Student: The target is the small subunit of an archaeal acetolactate synthase, with this sequence: MSTSKRKSSDTRVPIALLVYDHPGVMMKVTGLFARRGFNIASISVGHSEREGFSRITIVAEGDEATIEQIIKQLNKLVDVVKVQHLHPDRSTMREFALVKVDVKDNQARQEIMTLVEIYRGKVIDVTTKTMTVEVSGSEQKVDSFIDLLSEFVHIKEIVRSGLVALLRGEESITLD

The starting binder is a nanobody, numbered sequentially like the target: EVQLVESGGGLVQAGGSLRLSCVASGITISNNIMAWYRQPPGNERDWVATISGGKTLYADSVKGRFTVSRDNAKNTLYLQMNSLEPEDTATYYCWDVDNGIWGQGTLVTVSS

Here is the predicted structure of the unmutated complex.
Amino acid sequence: MSTSKRKSSDTRVPIALLVYDHPGVMMKVTGLFARRGFNIASISVGHSEREGFSRITIVAEGDEATIEQIIKQLNKLVDVVKVQHLHPDRSTMREFALVKVDVKDNQARQEIMTLVEIYRGKVIDVTTKTMTVEVSGSEQKVDSFIDLLSEFVHIKEIVRSGLVALLRGEESITLD
Amino acid sequence: EVQLVESGGGLVQAGGSLRLSCVASGITISNNIMAWYRQPPGNERDWVATISGGKTLYADSVKGRFTVSRDNAKNTLYLQMNSLEPEDTATYYCWDVDNGIWGQGTLVTVSS
């Protein structure tokens, strides 16, 4: 695979959005990225703690000026209530993945079981030829699990949730 | 300040042994998934070993020769390397998988 290296100034920045749960809100948010040529490394969405609102976590890529522009533009969208740059030191960030692998023999099965235990994951499904395993944690933990798993078996399928994130401590991103 | 600092690298003849240390400061590593990686000259980082709780896992190329361990009282991860071969020449890095933190590395050179 040809590598498209990130420029040394480009970073991956998690941005939290609290949005009204109106039809078309995702199109407005992702449309902003498309119109401006901003890169999205991952995006997740789900209902928030308050009815009628959803929480979006976007991992954007760009230099410092680009990230600042993204945040300013997101704040101008009518359905976007709050926008917060989530700094890794002050945030907790997690990802979930399901990974299906081909298993050729009992040795490969045992190595996968050991790796799953080390990563505090779970075996979700087993057939005579495949295993499906889950892992959750930081993006780095999930990445390293997948990387190590590929050392032992062929990975048939990966499904990742994208990053979800909260501020640490008493701070929160809420209406109040 | 959160840091991982490796030490114990150096020049050793084939068949020799070295013990690498990785000292953590600003974080506690006792319950974390910790790993050793190595980067041979001109190549990408390769996985060496991983430890979590009482469980360990090793790359096939080092099984039986290398042992990962840790001393929780000293907040230190170790890699005991025995029966070293020239292909073990690399910069060795420790990695806190849970926190996503790498050390700066320690160079191991194995001469024939």

Tutor: The structures and effects we discuss are computed predictions, which no measurement has verified.

Student: Is the T50L, D98E variant a predicted gain, loss or neutral change for binding?

Tutor: A large loss, so the starting design remains the running best. Its T50, in CDR2, grazes target I118 and L148, while D98, in CDR3, forms a salt bridge with target R120. Both replacements are larger and might fit poorly, but the variant has no reliable pose to show which matters.

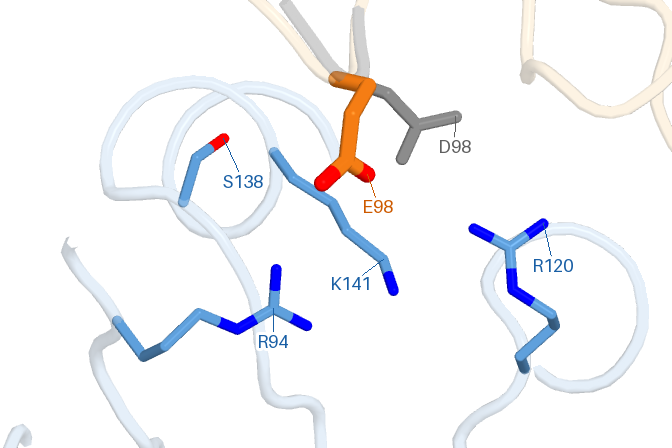
D98E is overlaid on the earlier pose near target R120 and K141, with the old side chain gray, the new one orange and target residues blue. Each close-up shows one of several predicted models, with close polar atoms joined by dashes; the text goes by what most predictions agree on, which may be fewer bonds.

Student: True or false: the N31D, K55L variant is predicted to bind less tightly than the running best.

Tutor: False; it binds more tightly in the model, and both mutations carry forward. In CDR2, L55 gives up lysine's salt bridge with target E117 but still rests against E117 and I118, and binder L57 gains contact with target T114. That bridge therefore seems dispensable. Position 31, in CDR1, only brushes target R120 either way, though aspartate's charge could help.

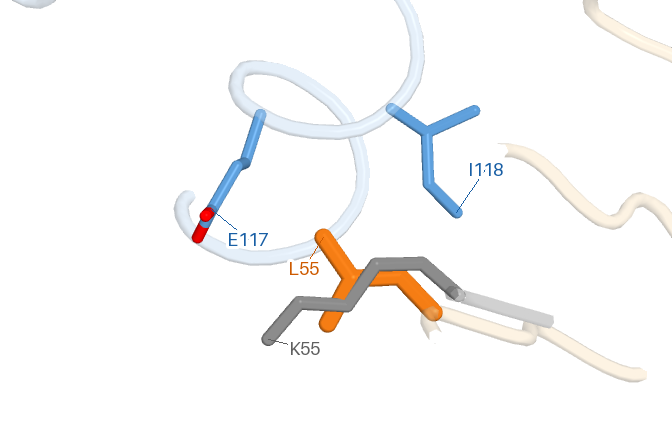
K55L is shown beside target E117 and I118.

Student: What do L55I and G100L do to the predicted strength of the complex?

Tutor: They weaken it greatly and are discarded. Binder L55 lies against target E117 and I118, while G100, in CDR3, has no stable contact. Isoleucine branches closer to the backbone, and replacing glycine restricts a loop, but without a trustworthy pose neither explanation can be checked.

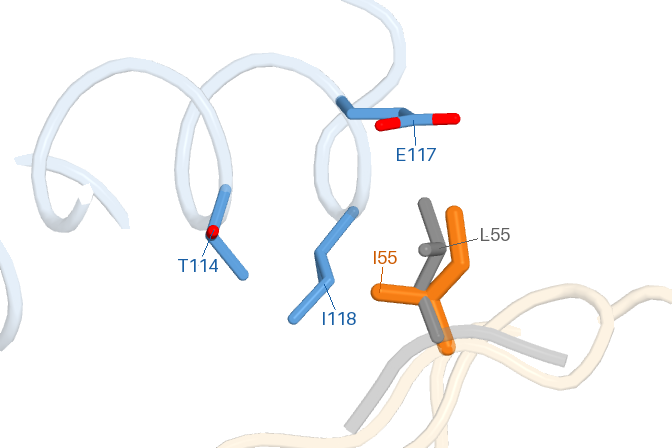
L55I is shown with target T114, E117 and I118.

Student: Does T50S strengthen predicted binding?

Tutor: Yes, and it joins the running best. Serine skims target I118 and L148 just as threonine does, so the contacts don't explain the gain. Losing a methyl group may relieve crowding.

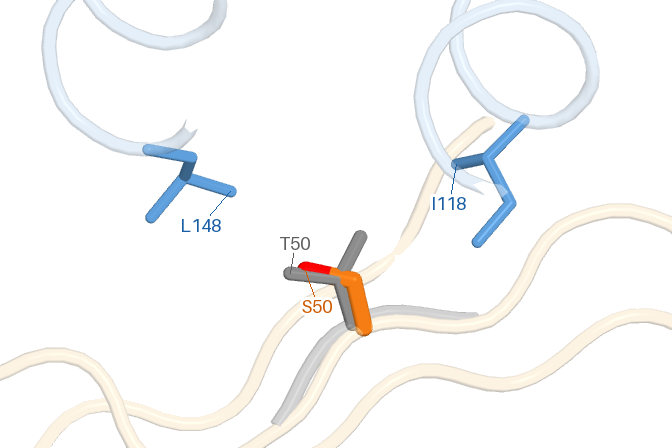
T50S is shown near target I118 and L148.

Student: True or false: S50M with W95L changes predicted binding very little.

Tutor: False; it deteriorates, so neither stays. M50 makes fuller contact with target I118 and L148 and adds Y119, but in CDR3, L95 loses tryptophan's contact with target S144. Binder L57 trades target L115 for I118, and framework K63 loses its salt bridge with target E111. Binder D98 gains a backbone hydrogen bond to target S138, yet these new contacts apparently don't repay the losses.

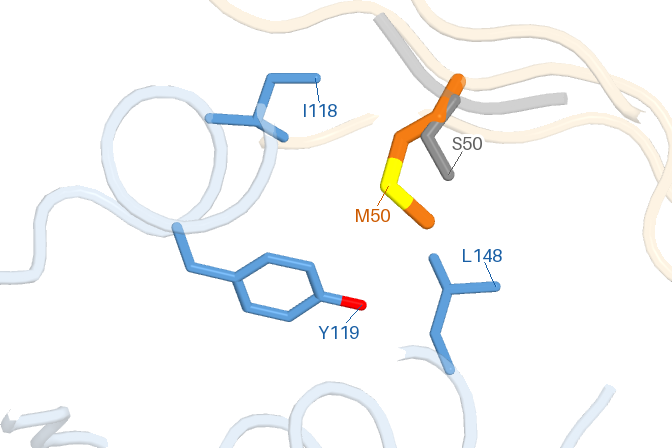
S50M is shown with target I118, Y119 and L148.

Student: In the model, does I33T tighten or loosen the complex?

Tutor: It loosens it sharply and is dropped. I33, in CDR1, spans target I118, Y119 and R120. Threonine keeps only I118, adding a hydrogen bond to its backbone, and binder D98 gains a salt bridge with target K141. Broad nonpolar coverage seems worth more here than those polar additions.

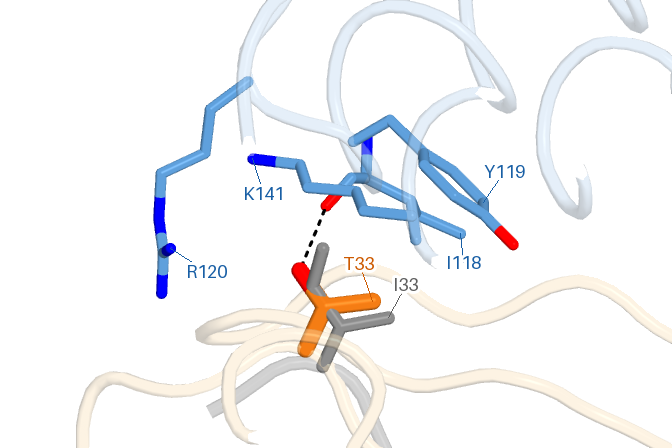
I33T is shown among target I118, Y119, R120 and K141.

Student: How would you label S50D with L55F: predicted gain, loss or neutral?

Tutor: A loss, and the running best stands. Binder D50 sits more firmly against target I118 than serine does and hydrogen-bonds to Y119, while F55 keeps leucine's contacts with target E117 and I118. Putting a charge beside a hydrophobic patch may cost more than the bond returns, though the bulkier ring could also be responsible.

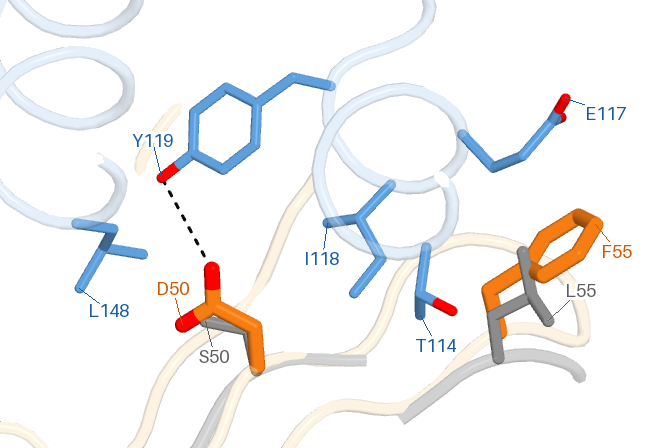
S50D and L55F are shown with target E117, I118, Y119 and L148.

Student: True or false: the L55H, D98S variant should bind less tightly than the running best.

Tutor: True, far less tightly by prediction, so it is set aside. The model cannot place it with confidence. Serine lacks the charge that pairs binder D98 with target R120, and histidine is more polar than the leucine lying against target E117 and I118. Either could contribute.

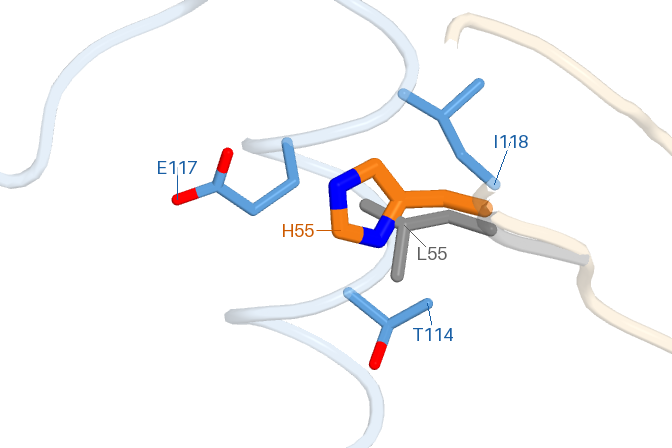
L55H is shown near target T114, E117 and I118.

Student: What effect do I33H and L57Q have on the modelled complex?

Tutor: They weaken it severely, leaving no dependable pose, and neither is kept. Binder I33 covers target I118, Y119 and R120, while L57, in CDR2, covers target T114, L115 and F152. Polar replacements probably suit these largely hydrophobic patches poorly.

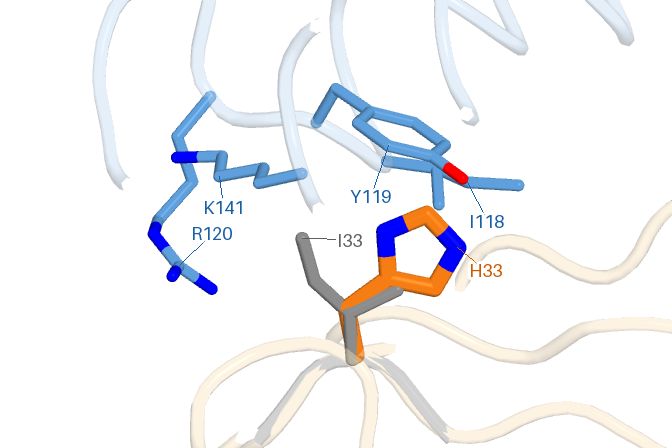
I33H is overlaid on the earlier pose near target I118, Y119, R120 and K141.

Student: Is D98G expected to strengthen binding?

Tutor: No, predicted binding gets much weaker, so aspartate stays. Glycine makes a backbone hydrogen bond to target S138 but loses the salt bridge with R120. As a lone mutation, it suggests that the charge pair matters, although added loop flexibility could also hurt.

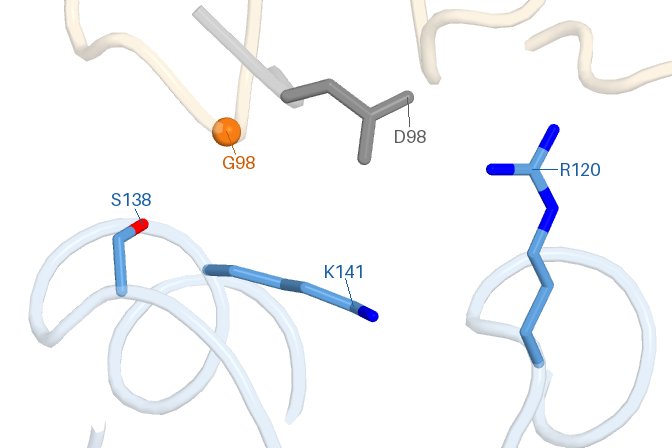
D98G is shown with target R120, S138 and K141.

Student: True or false: I33W with S52V leaves predicted binding about the same.

Tutor: False; it deteriorates badly, with no convincing pose, and both are discarded. In CDR2, S52 touches target I118 and hydrogen-bonds to its backbone, a bond valine's side chain cannot make. Tryptophan may also be too big for the space binder I33 fills beside target I118, Y119 and R120.

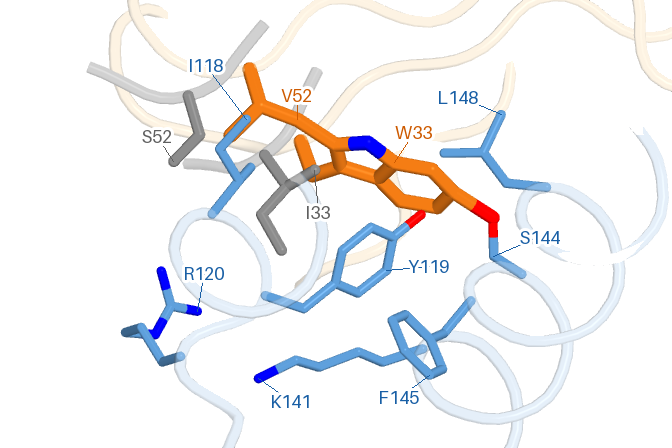
I33W and S52V are shown with target I118, Y119, R120 and nearby residues.

Student: Do L55A and G100N tighten or loosen the modelled complex?

Tutor: They tighten it, giving a new running best. Binder A55 keeps its contact with target E117 but draws back from I118, which binder S50 now meets more fully. N100 settles against target Q140, which glycine only grazes. A polar amide suits a glutamine neighbour, and alanine may ease the fit of CDR2, but the credit can't be divided.

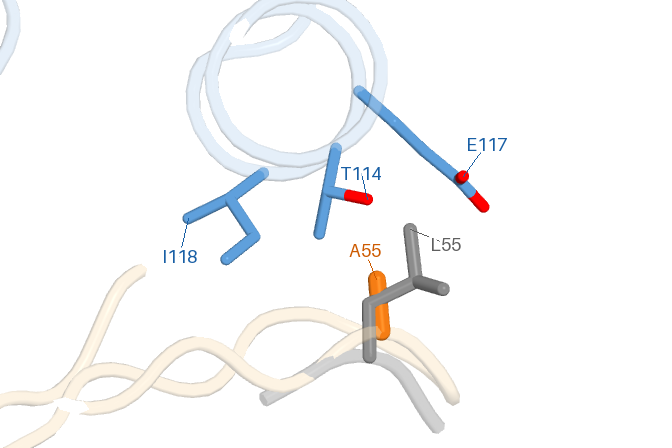
L55A is shown beside target T114, E117 and I118.

Student: Is S52R with N99Y a gain, a loss or neutral in the predictions?

Tutor: A gain, and both carry forward. Binder R52 keeps serine's contact and backbone hydrogen bond with target I118, adds a bond to the backbone of E117, and lies against R120 despite their like charges. Binder D31 gains a backbone hydrogen bond with R120, while I33 loses touch with that residue. Position 99, in CDR3, has no steady contact before or after, so arginine's reach is the likelier explanation, though it isn't isolated.

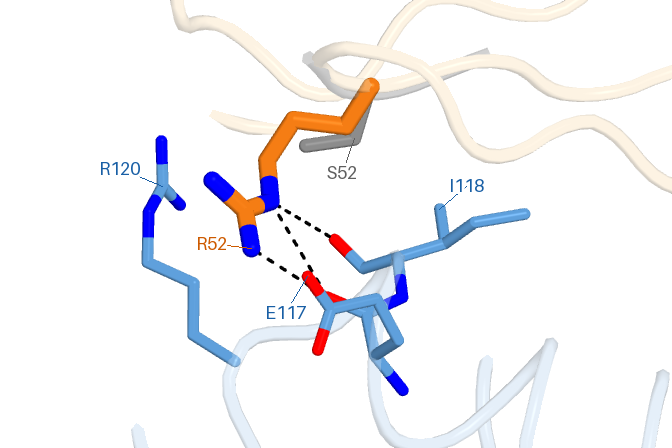
S52R is shown with target E117, I118 and R120.

Student: True or false: the L57S, V97H variant is modelled as binding less tightly than the running best.

Tutor: True, much less tightly in the model, and it is dropped. Binder L57 now nestles among target E111, T114, L115 and F152, and V97, in CDR3, leans on target K141. Serine would leave the first patch underfilled, and histidine may fit poorly beside lysine, but the variant's pose is too uncertain to tell.

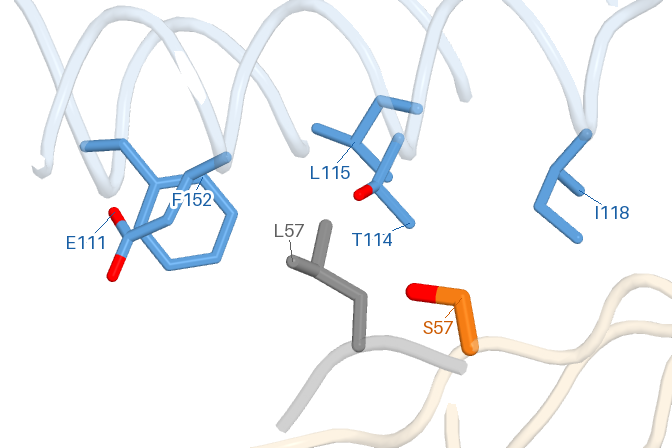
L57S is shown among target E111, T114, L115 and F152.

Student: What do N32F and S50N do to the computed strength of the complex?

Tutor: They weaken it, so neither is kept. Position 32, in CDR1, only brushes target R120 with either side chain, and binder N50 touches target I118 as serine does. The contacts offer no explanation, though crowding at 50 would fit the earlier variants.

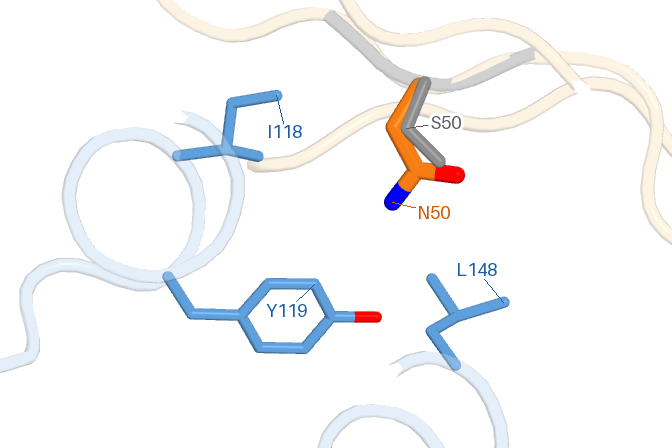
S50N is shown near target I118, Y119 and L148.

Student: Does D98V strengthen binding in the model?

Tutor: No, predicted binding gets far weaker, and the mutation is discarded. No reliable pose emerges, and valine cannot form the salt bridge with target R120. Together with glycine, this points to a need for aspartate's charge. Its length may matter too, although glutamate appears only alongside another mutation.

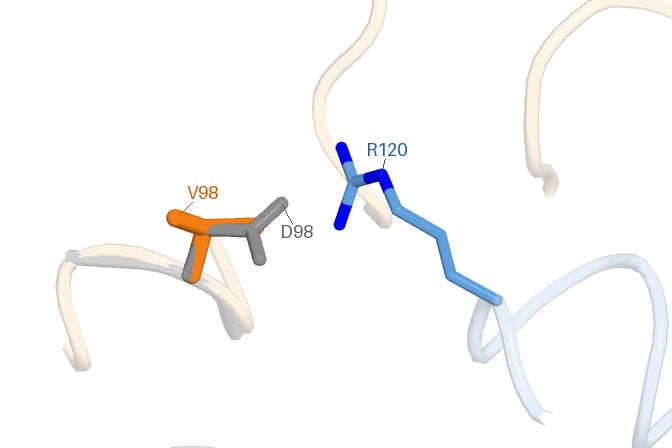
D98V is overlaid on the earlier pose beside target R120.

Student: True or false: T56Y with L57F makes little difference to predicted binding.

Tutor: False; it deteriorates greatly, and the running best stands. Position 56, in CDR2, skims target T114 and I118 either way. F57 keeps target E111, T114 and F152 but loses L115. Binder D60 no longer sits close to the like-charged target E111, yet that doesn't rescue the variant. Leucine's shape may fit better than a flat ring, though tyrosine could share the blame.

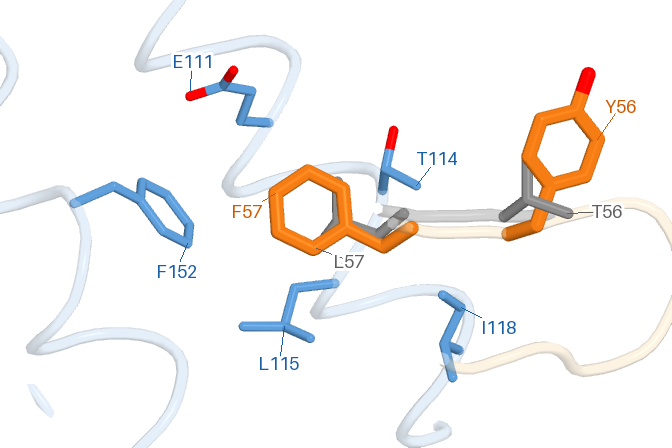
T56Y and L57F are shown with target T114, L115, I118 and F152.

Student: In the model, does R52D tighten or loosen the complex?

Tutor: It loosens it drastically, leaving no credible pose, so arginine stays. Aspartate might seem a better partner for target R120, but it cannot donate the side-chain hydrogen bonds that serine or arginine can offer the target backbone around I118. It may also repel target E117.

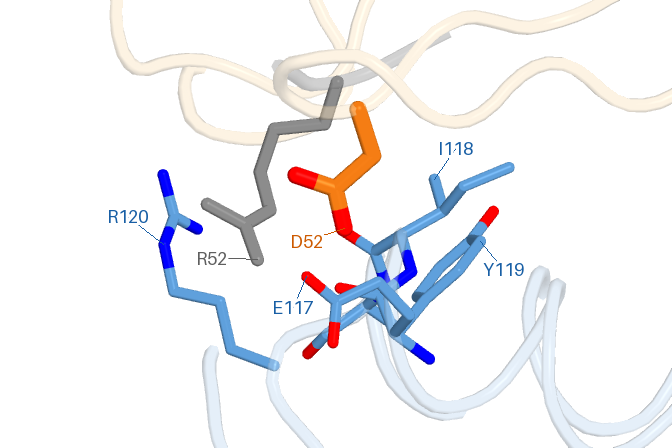
R52D is overlaid on the earlier pose near target E117, I118, Y119 and R120.

Student: Which design is best overall?

Tutor: The one carrying N31D, T50S, S52R, K55A, N99Y and G100N. It is predicted to bind far better than the start, with a confidently modelled interface. Its sequence is: EVQLVESGGGLVQAGGSLRLSCVASGITISDNIMAWYRQPPGNERDWVASIRGGATLYADSVKGRFTVSRDNAKNTLYLQMNSLEPEDTATYYCWDVDYNIWGQGTLVTVSS

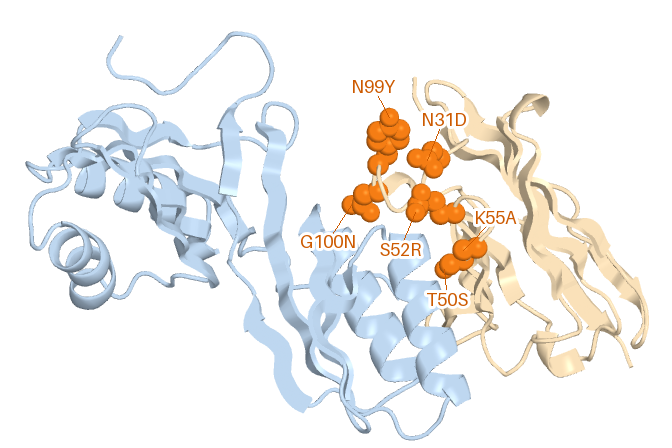
The final complex is shown with the target pale blue, the binder pale orange and the mutated side chains as orange spheres.

Student: What does this target want from a binder?

Tutor: The predictions favor medium-sized hydrophobic side chains at binder 33 and 57: isoleucine over target I118 and Y119, and leucine against T114, L115 and F152. They favor aspartate at 98, paired with target R120, and a hydrogen-bond donor at 52, with arginine reaching the backbone of both E117 and I118. Small residues at 50 and 55 accompany the best result, as does asparagine at 100 beside target Q140.

Binder W47 against target L148 and F152, K63 paired with E111, W95 against S144 and V97 against K141 also support the modelled interface, though none is tested alone.

The predictions argue against removing the aspartate at 98, putting one at 52, enlarging 50, or using polar or aromatic replacements at 33 and 57, with less certainty where mutations come in pairs. An extra hydrogen bond or salt bridge is a poor trade, in these models, when it costs nonpolar coverage around target I118.